# Editing a helical minibinder against UreE

The surface covered by the binder consisted of several beta strands and nearby loops, with nonpolar side chains lying among charged, mostly basic ones. It belonged to the urease accessory protein UreE from Bacillaceae, and the 65-residue minibinder met it with two helices. All structures and binding outcomes here were computed, and none was tested by experiment.

Target sequence: MIIDHIVTHIDEMDKDQLAKYHKEKVYLESSDLVKRIQRVKTDHGKELGIRLKDARDLVAGDVLFMDDHNMIVVDVMPDDLLIIKPRTIQEMGNIAHQLGNRHLPAQFEGDEMFVQYDYLVEELLQELAIPFEREKRKVKQAFRHIGHSHG

Starting binder sequence: SLSPADRGEMRRLRALMDIYQPLMDVADAMIEAGIYPGEAERLYEELEEAFFADFEELERIRAAQ

Co-folded model of the target and the binder:
Amino acid sequence: MIIDHIVTHIDEMDKDQLAKYHKEKVYLESSDLVKRIQRVKTDHGKELGIRLKDARDLVAGDVLFMDDHNMIVVDVMPDDLLIIKPRTIQEMGNIAHQLGNRHLPAQFEGDEMFVQYDYLVEELLQELAIPFEREKRKVKQAFRHIGHSHG
Amino acid sequence: SLSPADRGEMRRLRALMDIYQPLMDVADAMIEAGIYPGEAERLYEELEEAFFADFEELERIRAAQ
Repeated sequence: MIIDHIVTHIDEMDKDQLAKYHKEKVYLESSDLVKRIQRVKTDHGKELGIRLKDARDLVAGDVLFMDDHNMIVVDVMPDDLLIIKPRTIQEMGNIAHQLGNRHLPAQFEGDEMFVQYDYLVEELLQELAIPFEREKRKVKQAFRHIGHSHG
Repeated sequence: SLSPADRGEMRRLRALMDIYQPLMDVADAMIEAGIYPGEAERLYEELEEAFFADFEELERIRAAQ
């Protein structure tokens, strides 16, 4: 089966509608969410060809296929993350500047910054005395490099 | 059921797609970065066509049992 467009997202569906469907999952690494073209396998062993024309990233909850009783939905494997918990705007500014200079993609939720685990980043956070935790967590969207970095 | 020859061909097709994928990923990154974007786009299209020709053949072999 070739998937050439995203049908919907589970967050756009009513709970009663969503409950009517058996949910077959495609578990992707977060790094694969950016791929327009890929061969993937569902948790039922079905091989799919993803062939998207738009440069839109996949996100957790995207519906790839839907019939009267079944849907195929994207889910994301947990990433090993550093959850960075700056205590002040100055600490956030410092770590964001340092990681930006290293061209490391980051995501933000509330007062927290998170990046994929890297021992050099862990050492940097320890050196700067910025609070952090290491945790496996599912991200909703890919870590993306900001466009043309001159680094 | 699938013959040994059909299983071998399916493995070969999957291996080819596994080779094409990182090449498409590099070409896509080059397009996004504006590095030789015309050449990278043409390469991406050629690899995409090969990838899906192999995927369709994979599907045809599976369906023919």

In the starting model, binder helix 1 ran past target Lys35 through Arg39, while helix 2 lay over target Ile2, Ile37, Gly49 and Arg51. Each trial edited the running best, the most favorably predicted binder up to that point. Residues below belong to the binder unless marked as the target's.

## The strands around target Arg39

Trial 1 made Arg14→Asp + Glu59→Phe. Versus the running best, still the starting design, the variant was predicted to be a far weaker binder. On helix 1, Arg14 had formed a salt bridge with target Glu47 and rested against target Arg39 despite their like charges. On helix 2, Glu59 had hydrogen-bonded to the backbone of target Met1. The variant could not be placed reliably, so its contacts were unknown. Aspartate might have repelled target Glu47, and a phenylalanine side chain could not have kept the hydrogen bond.

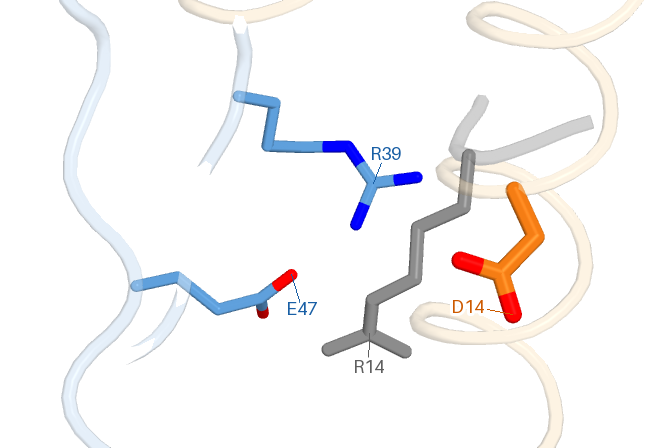
Arg14→Asp near target Arg39 and Glu47, with the variant laid onto the earlier pose, the old side chain gray, the new one orange and target residues blue. Each close-up shows one of several predicted models, with close polar atoms joined by dashes; the text counts only contacts that most of the models share.

Trial 2, Gln21→Glu + Phe55→Val, gave a much worse binder in the prediction. Gln21 on helix 1 had hydrogen-bonded to the backbone of target Ile37 and leaned on target Gln38. Phe55 on helix 2 had spanned target Ile2, Arg39, Glu47, Leu48 and Gly49. No dependable arrangement emerged for the variant. Valine was probably too small to cover that patch, although the new charge at position 21 could also have been responsible.

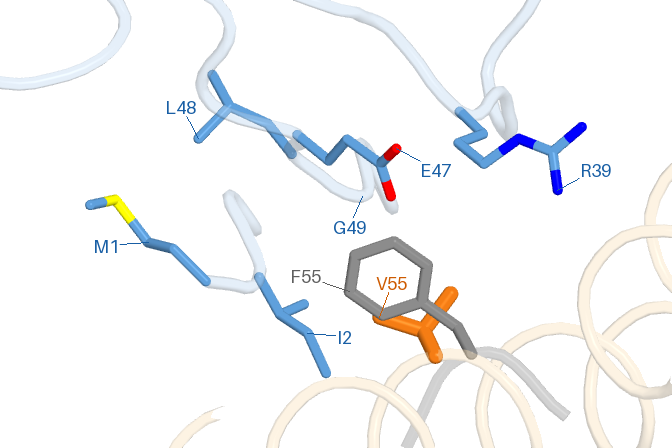
Phe55→Val beside target Met1, Ile2, Arg39, Glu47, Leu48 and Gly49.

## Helix 2 and the margins of the interface

Trial 3 swapped Ala50→Leu into the running best, which boosted predicted binding, and the edit was carried forward. Neither side chain at this helix 2 position kept a steady contact with UreE. Elsewhere, Glu49 gained a salt bridge with target Arg51, and Tyr44 lost its hydrogen bond to target Arg36. Leucine may have adjusted how the helix sat, but its own contacts did not explain the gain.

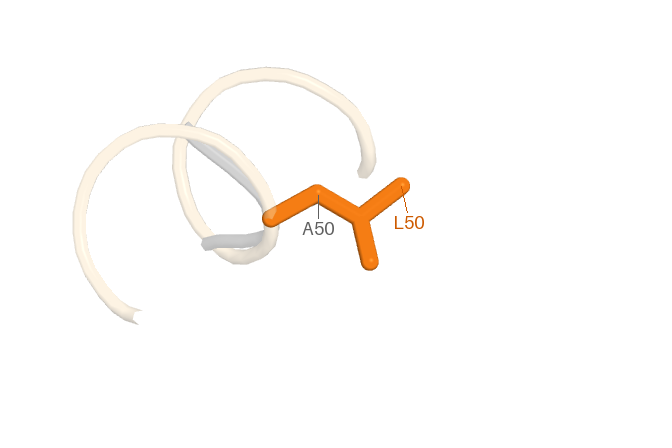
Ala50→Leu, with no target residue close enough to be drawn.

Trial 4 tested Phe55→Tyr. Benchmarked against the running best, it ranked lower for predicted binding and was dropped. Tyrosine kept the ring's contacts with target Ile2, Arg39, Leu48 and Gly49, reached target Met1, and hydrogen-bonded to the target backbone at Met1, Glu47 and Gly49. A hydroxyl must shed water to enter an interface, and the new bonds may not have repaid that cost. Extra contacts alone did not make a better design.

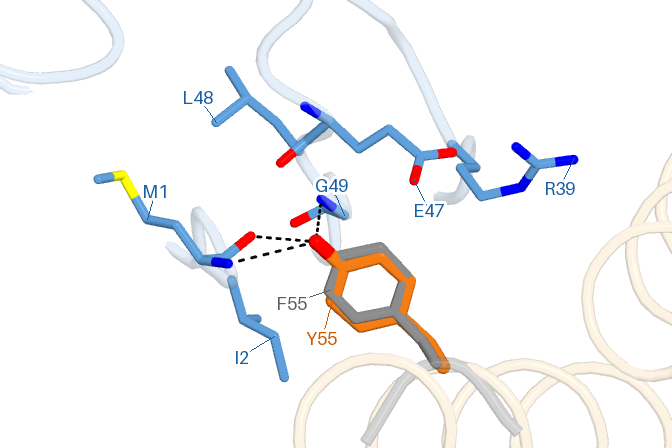
Phe55→Tyr among target Met1, Ile2, Arg39, Glu47, Leu48 and Gly49.

Trial 5 introduced Val26→Ile + Asp28→Ala. This variant was expected to bind more strongly than the running best, and both edits were kept. Neither helix 1 position touched UreE consistently before or after, since the starting salt bridge between Asp28 and target Arg36 had already lapsed. The contacts therefore offered no explanation. Alanine favors helices more than aspartate does, and isoleucine might have improved packing within the binder, but the two effects were not separated.

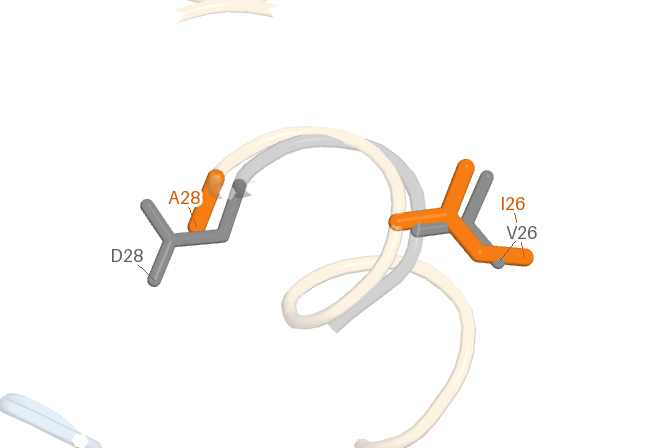
Val26→Ile + Asp28→Ala, with no target residue near enough to show.

## Along target Lys35 to Arg39

Trial 6, Gln21→Glu + Glu49→Tyr, yielded a far worse predicted binder. Position 21 traded its backbone hydrogen bond to target Ile37 and its contact with target Gln38 for a salt bridge with target Arg39. Tyr49 lost the salt bridge to target Arg51 and found no lasting partner. Arg14 also slipped off target Arg39, and Phe51 off target Gln38. The new charge pair apparently did not make up for these losses.

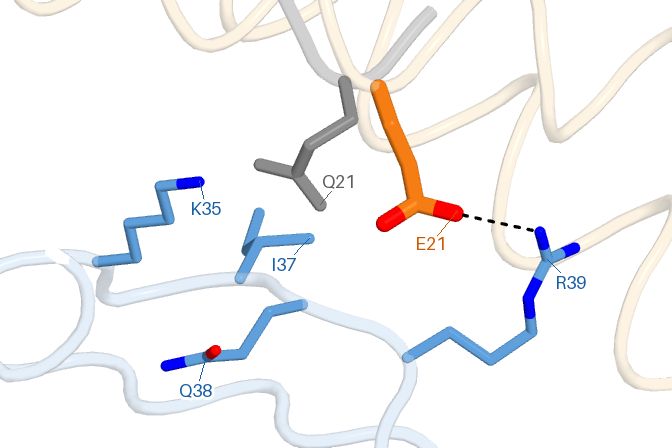
Gln21→Glu with target Lys35, Ile37, Gln38 and Arg39.

In trial 7, putting Gln21→Glu + Glu49→Asn into the running best severely impaired modelled binding. This time Glu21 hydrogen-bonded to the backbone of target Arg39 in place of glutamine's contacts, while Asn49 only grazed target Arg51. Glutamine can donate a hydrogen bond to a backbone carbonyl and charged glutamate cannot, which might explain why every Glu21 variant fared badly. Each, however, also carried a second edit at a contacting residue.

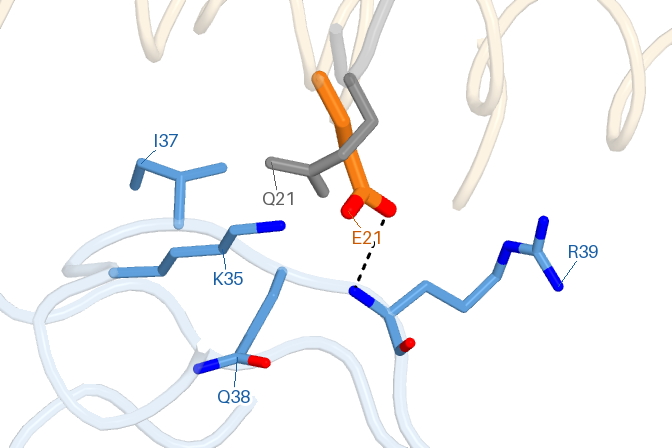
Gln21→Glu alongside target Lys35 and Ile37 through Arg39.

Trial 8 combined Met24→Leu + Glu41→Arg. The variant ranked above the running best for computed binding and took its place. Leu24 on helix 1 sat against target Ile37 as methionine had, and position 41 on helix 2 had no stable target contact in either form. Phe55 gained contact with target Met1, while target Arg36 lost its packing with Tyr44 and a salt bridge with Glu48. The less flexible leucine may have covered the same spot at a lower entropic cost, though an indirect benefit from Arg41 was also possible.

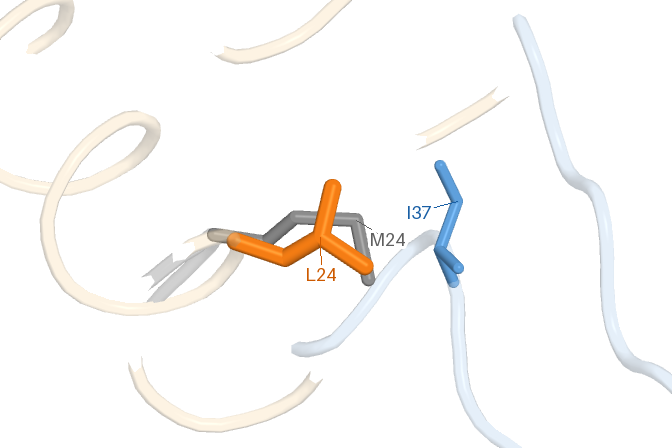
Met24→Leu next to target Ile37.

Trial 9 made Gln21→Phe + Asp25→Gln. Compared with the running best, it was predicted to be much the weaker binder. Phe21 lay against target Lys35 and Gln38 but lacked the hydrogen bond to target Ile37. Gln25, one helical turn along, still touched target Lys35 without aspartate's salt bridge, and Phe55 lost hold of target Met1. Packing alone seemed a poor substitute for these polar interactions.

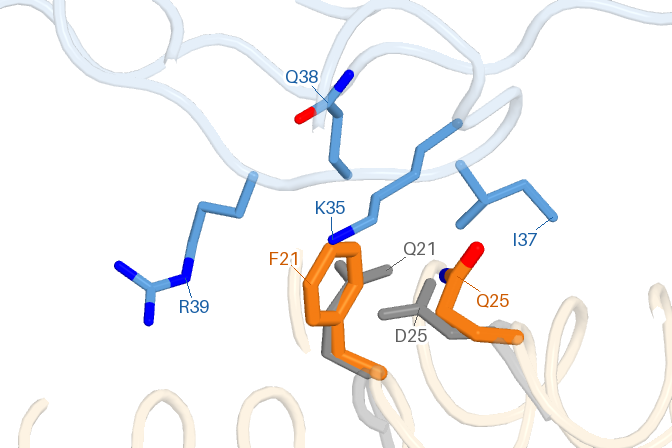
Gln21→Phe + Asp25→Gln near target Lys35, Ile37, Gln38 and Arg39.

Trial 10, Met17→Asn + Asp25→Gln, produced a far poorer binder by prediction. Met17 on helix 1 had rested on target Arg39, whereas asparagine hydrogen-bonded to it. Gln25 again touched target Lys35 without pairing charges. The recurrence suggested that the negative charge at position 25 mattered, but losing methionine's nonpolar surface could have contributed as well.

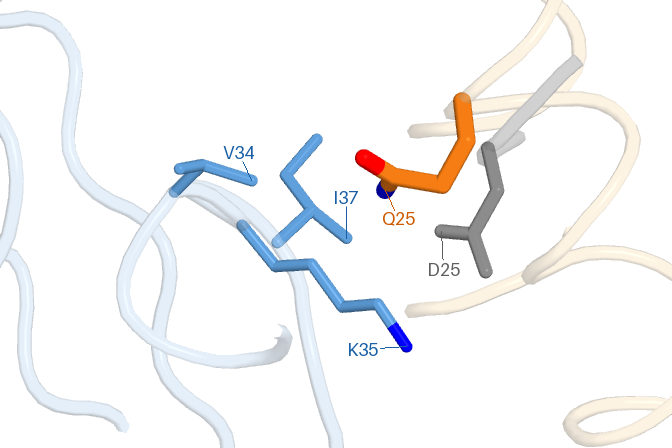
Asp25→Gln beside target Val34, Lys35 and Ile37.

## Target Ile2, Ile37 and their charged surroundings

Trial 11 brought Tyr44→Asp + Phe52→Trp into helix 2, and this reduced predicted binding. Position 44 exchanged packing against target Ile37 for a salt bridge with target Arg36, which Glu48 now engaged too. Trp52 retained phenylalanine's contacts with target Ile2, Ile37, Gly49 and Arg51 and added target Ile50. However, target Arg51 lost its packing with Glu48 and its salt bridge with Glu49, and Phe55 left target Met1. Either the bulkier ring or the new charge may have shifted the helix.

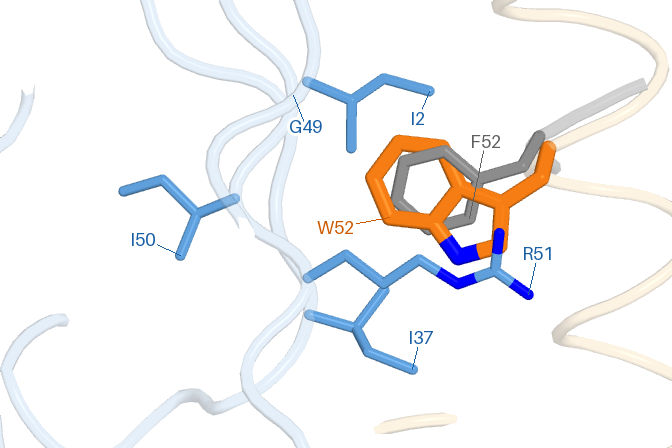
Phe52→Trp among target Ile2, Ile37, Gly49, Ile50 and Arg51.

Trial 12 tested Asp18→Gln + Leu24→Trp, which ranked far below the running best for predicted binding. Asp18 on helix 1 had formed a salt bridge with target Arg39, and Leu24 had covered target Ile37. The variant's placement was too uncertain to read contacts from. Glutamine removed the charge, and tryptophan may have been too large for a site that had accepted methionine and leucine.

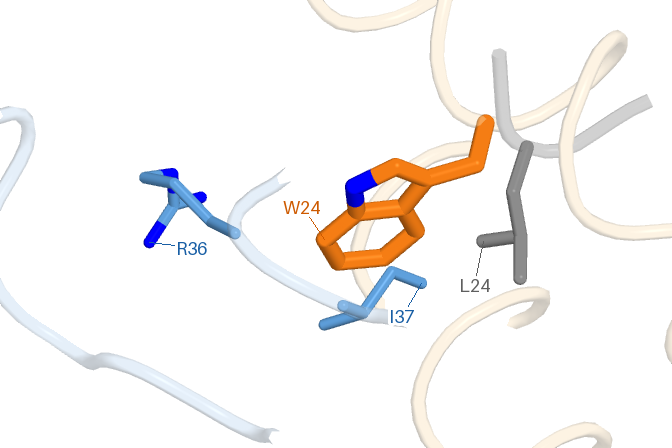
Leu24→Trp near target Arg36 and Ile37.

Trial 13 paired Asp18→Glu + Phe55→Asn. Against the running best, the variant was expected to bind far more weakly. The edits affected the salt bridge to target Arg39 and the ring covering target Met1, Ile2, Arg39, Leu48 and Gly49, and no trustworthy complex resulted. Small, polar asparagine was the more drastic substitution, but glutamate's extra length could also have misplaced the charge.

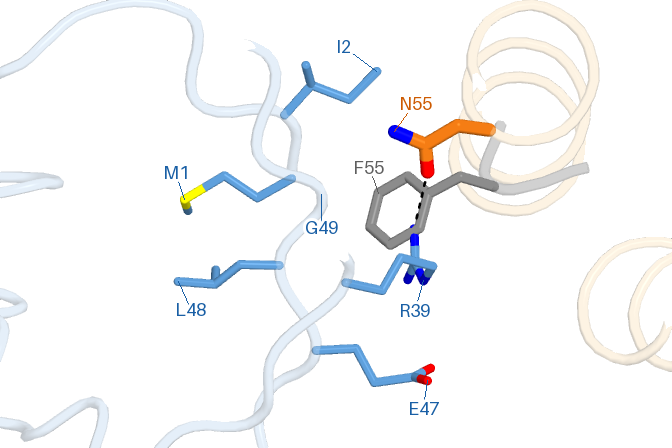
Phe55→Asn with target Met1, Ile2, Arg39 and Glu47 through Gly49.

Trial 14, Phe51→Gln + Arg62→Asn, was computed to be a much worse binder. On helix 2, Phe51 had lain across target Ile37, Gln38 and Arg39, while Arg62 by then only brushed target Glu47. The variant had no clear binding position. Loss of the ring seemed the likelier cause, given how little contact Arg62 retained, though neither edit was tested alone.

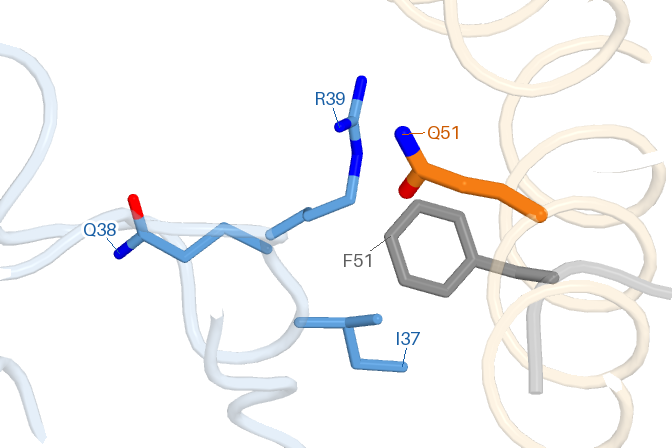
Phe51→Gln beside target Ile37, Gln38 and Arg39.

In trial 15, swapping in Asp18→Tyr + Phe52→His greatly weakened predicted binding. Tyrosine could not supply the charge that had paired with target Arg39, and histidine offered a smaller, more polar ring where Phe52 had met target Ile2 and Ile37. Either could have been costly, but the modelled complex was too uncertain to show new contacts.

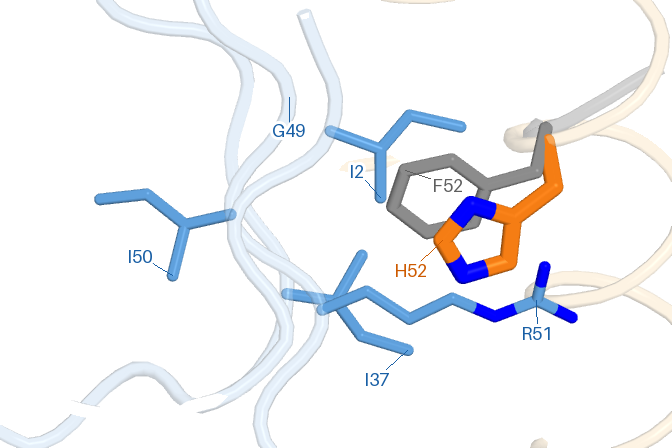
Phe52→His, with the variant laid onto the earlier pose, near target Ile2, Ile37, Gly49, Ile50 and Arg51.

Trial 16 introduced Glu32→Gln + Phe51→Met. Set against the running best, it ranked far lower for modelled binding. Glu32 on helix 1 had formed a salt bridge with target Arg144 and rested on target His148, both loop residues that glutamine scarcely reached. Met51 held none of the ring's contacts. Arg14 also parted from target Arg39, and Leu24 from target Ile37. Gln21 gained a hydrogen bond to the backbone of target Arg39, and Tyr44 and Glu48 regained target Arg36, apparently without compensating.

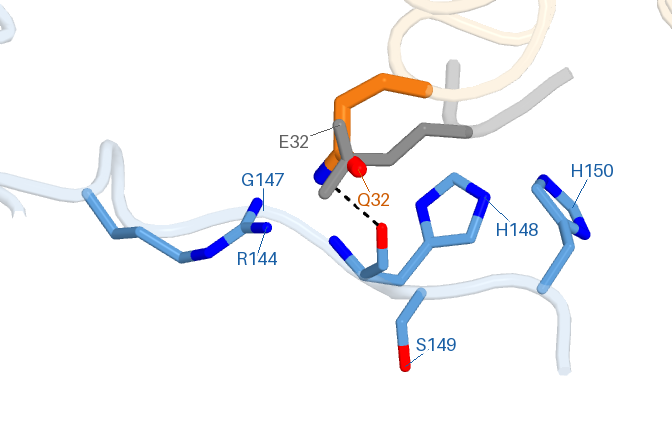
Glu32→Gln near target Arg144 and Gly147 through His150.

Trial 17 made Phe52→Tyr alone. Versus the running best, it was predicted to be a far weaker binder. The ring still met target Ile2, Ile37, Gly49 and Arg51, and it added a hydrogen bond to the backbone of target Ile50. As at position 55, burying a hydroxyl may have cost more than the bond returned. The tryptophan and histidine variants, whose rings also carried polar groups, were consistent with that reading.

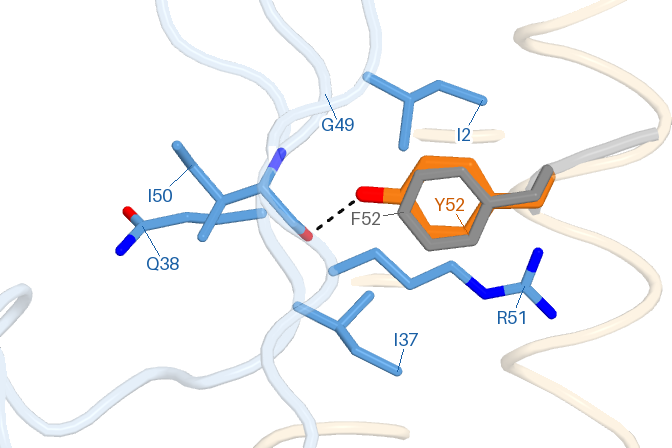
Phe52→Tyr among target Ile2, Ile37, Gln38, Gly49, Ile50 and Arg51.

## The whole interface

The best design overall came from trial 8 and carried Met24→Leu + Val26→Ile + Asp28→Ala + Glu41→Arg + Ala50→Leu. It ranked far above the start for predicted binding, with a confidently modelled interface.

Final binder sequence: SLSPADRGEMRRLRALMDIYQPLLDIAAAMIEAGIYPGEARRLYEELEELFFADFEELERIRAAQ

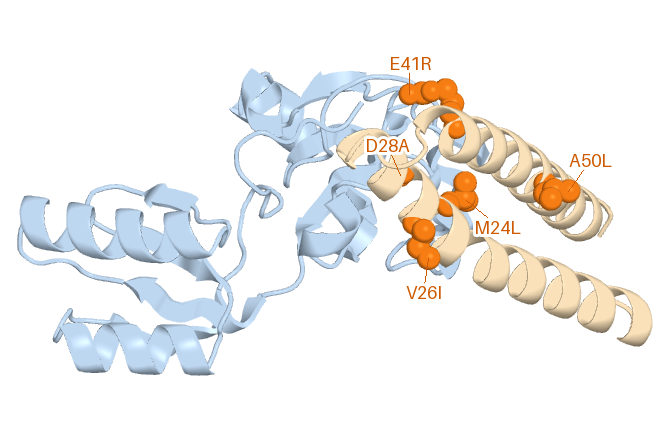
The final complex, with the target pale blue, the binder pale orange and side chains that differ from the start as orange spheres.

The predictions favored a nonpolar center, with Phe51, Phe52 and Phe55 covering the strands around target Ile2, Ile37 and Gly49, and Leu24 and Tyr44 beside target Ile37. The evidence was cleanest at positions 52 and 55, where a single added hydroxyl weakened predicted binding.

Around that center, they favored Gln21 bonding to the target backbone, Met17 against target Arg39, and complementary charges: Asp18, Asp25, Glu32 and Glu49 facing target Arg39, Lys35, Arg144 and Arg51, respectively, and Arg14 facing target Glu47. These preferences came from paired edits and were individually less certain.

Designs fared worse when they shrank the central rings or made them polar, replaced Gln21, or neutralized the acids paired with the target. The predictions instead favored preserving those contacts, keeping a medium-sized nonpolar side chain at position 24, and refining helix positions that made no steady contact with UreE.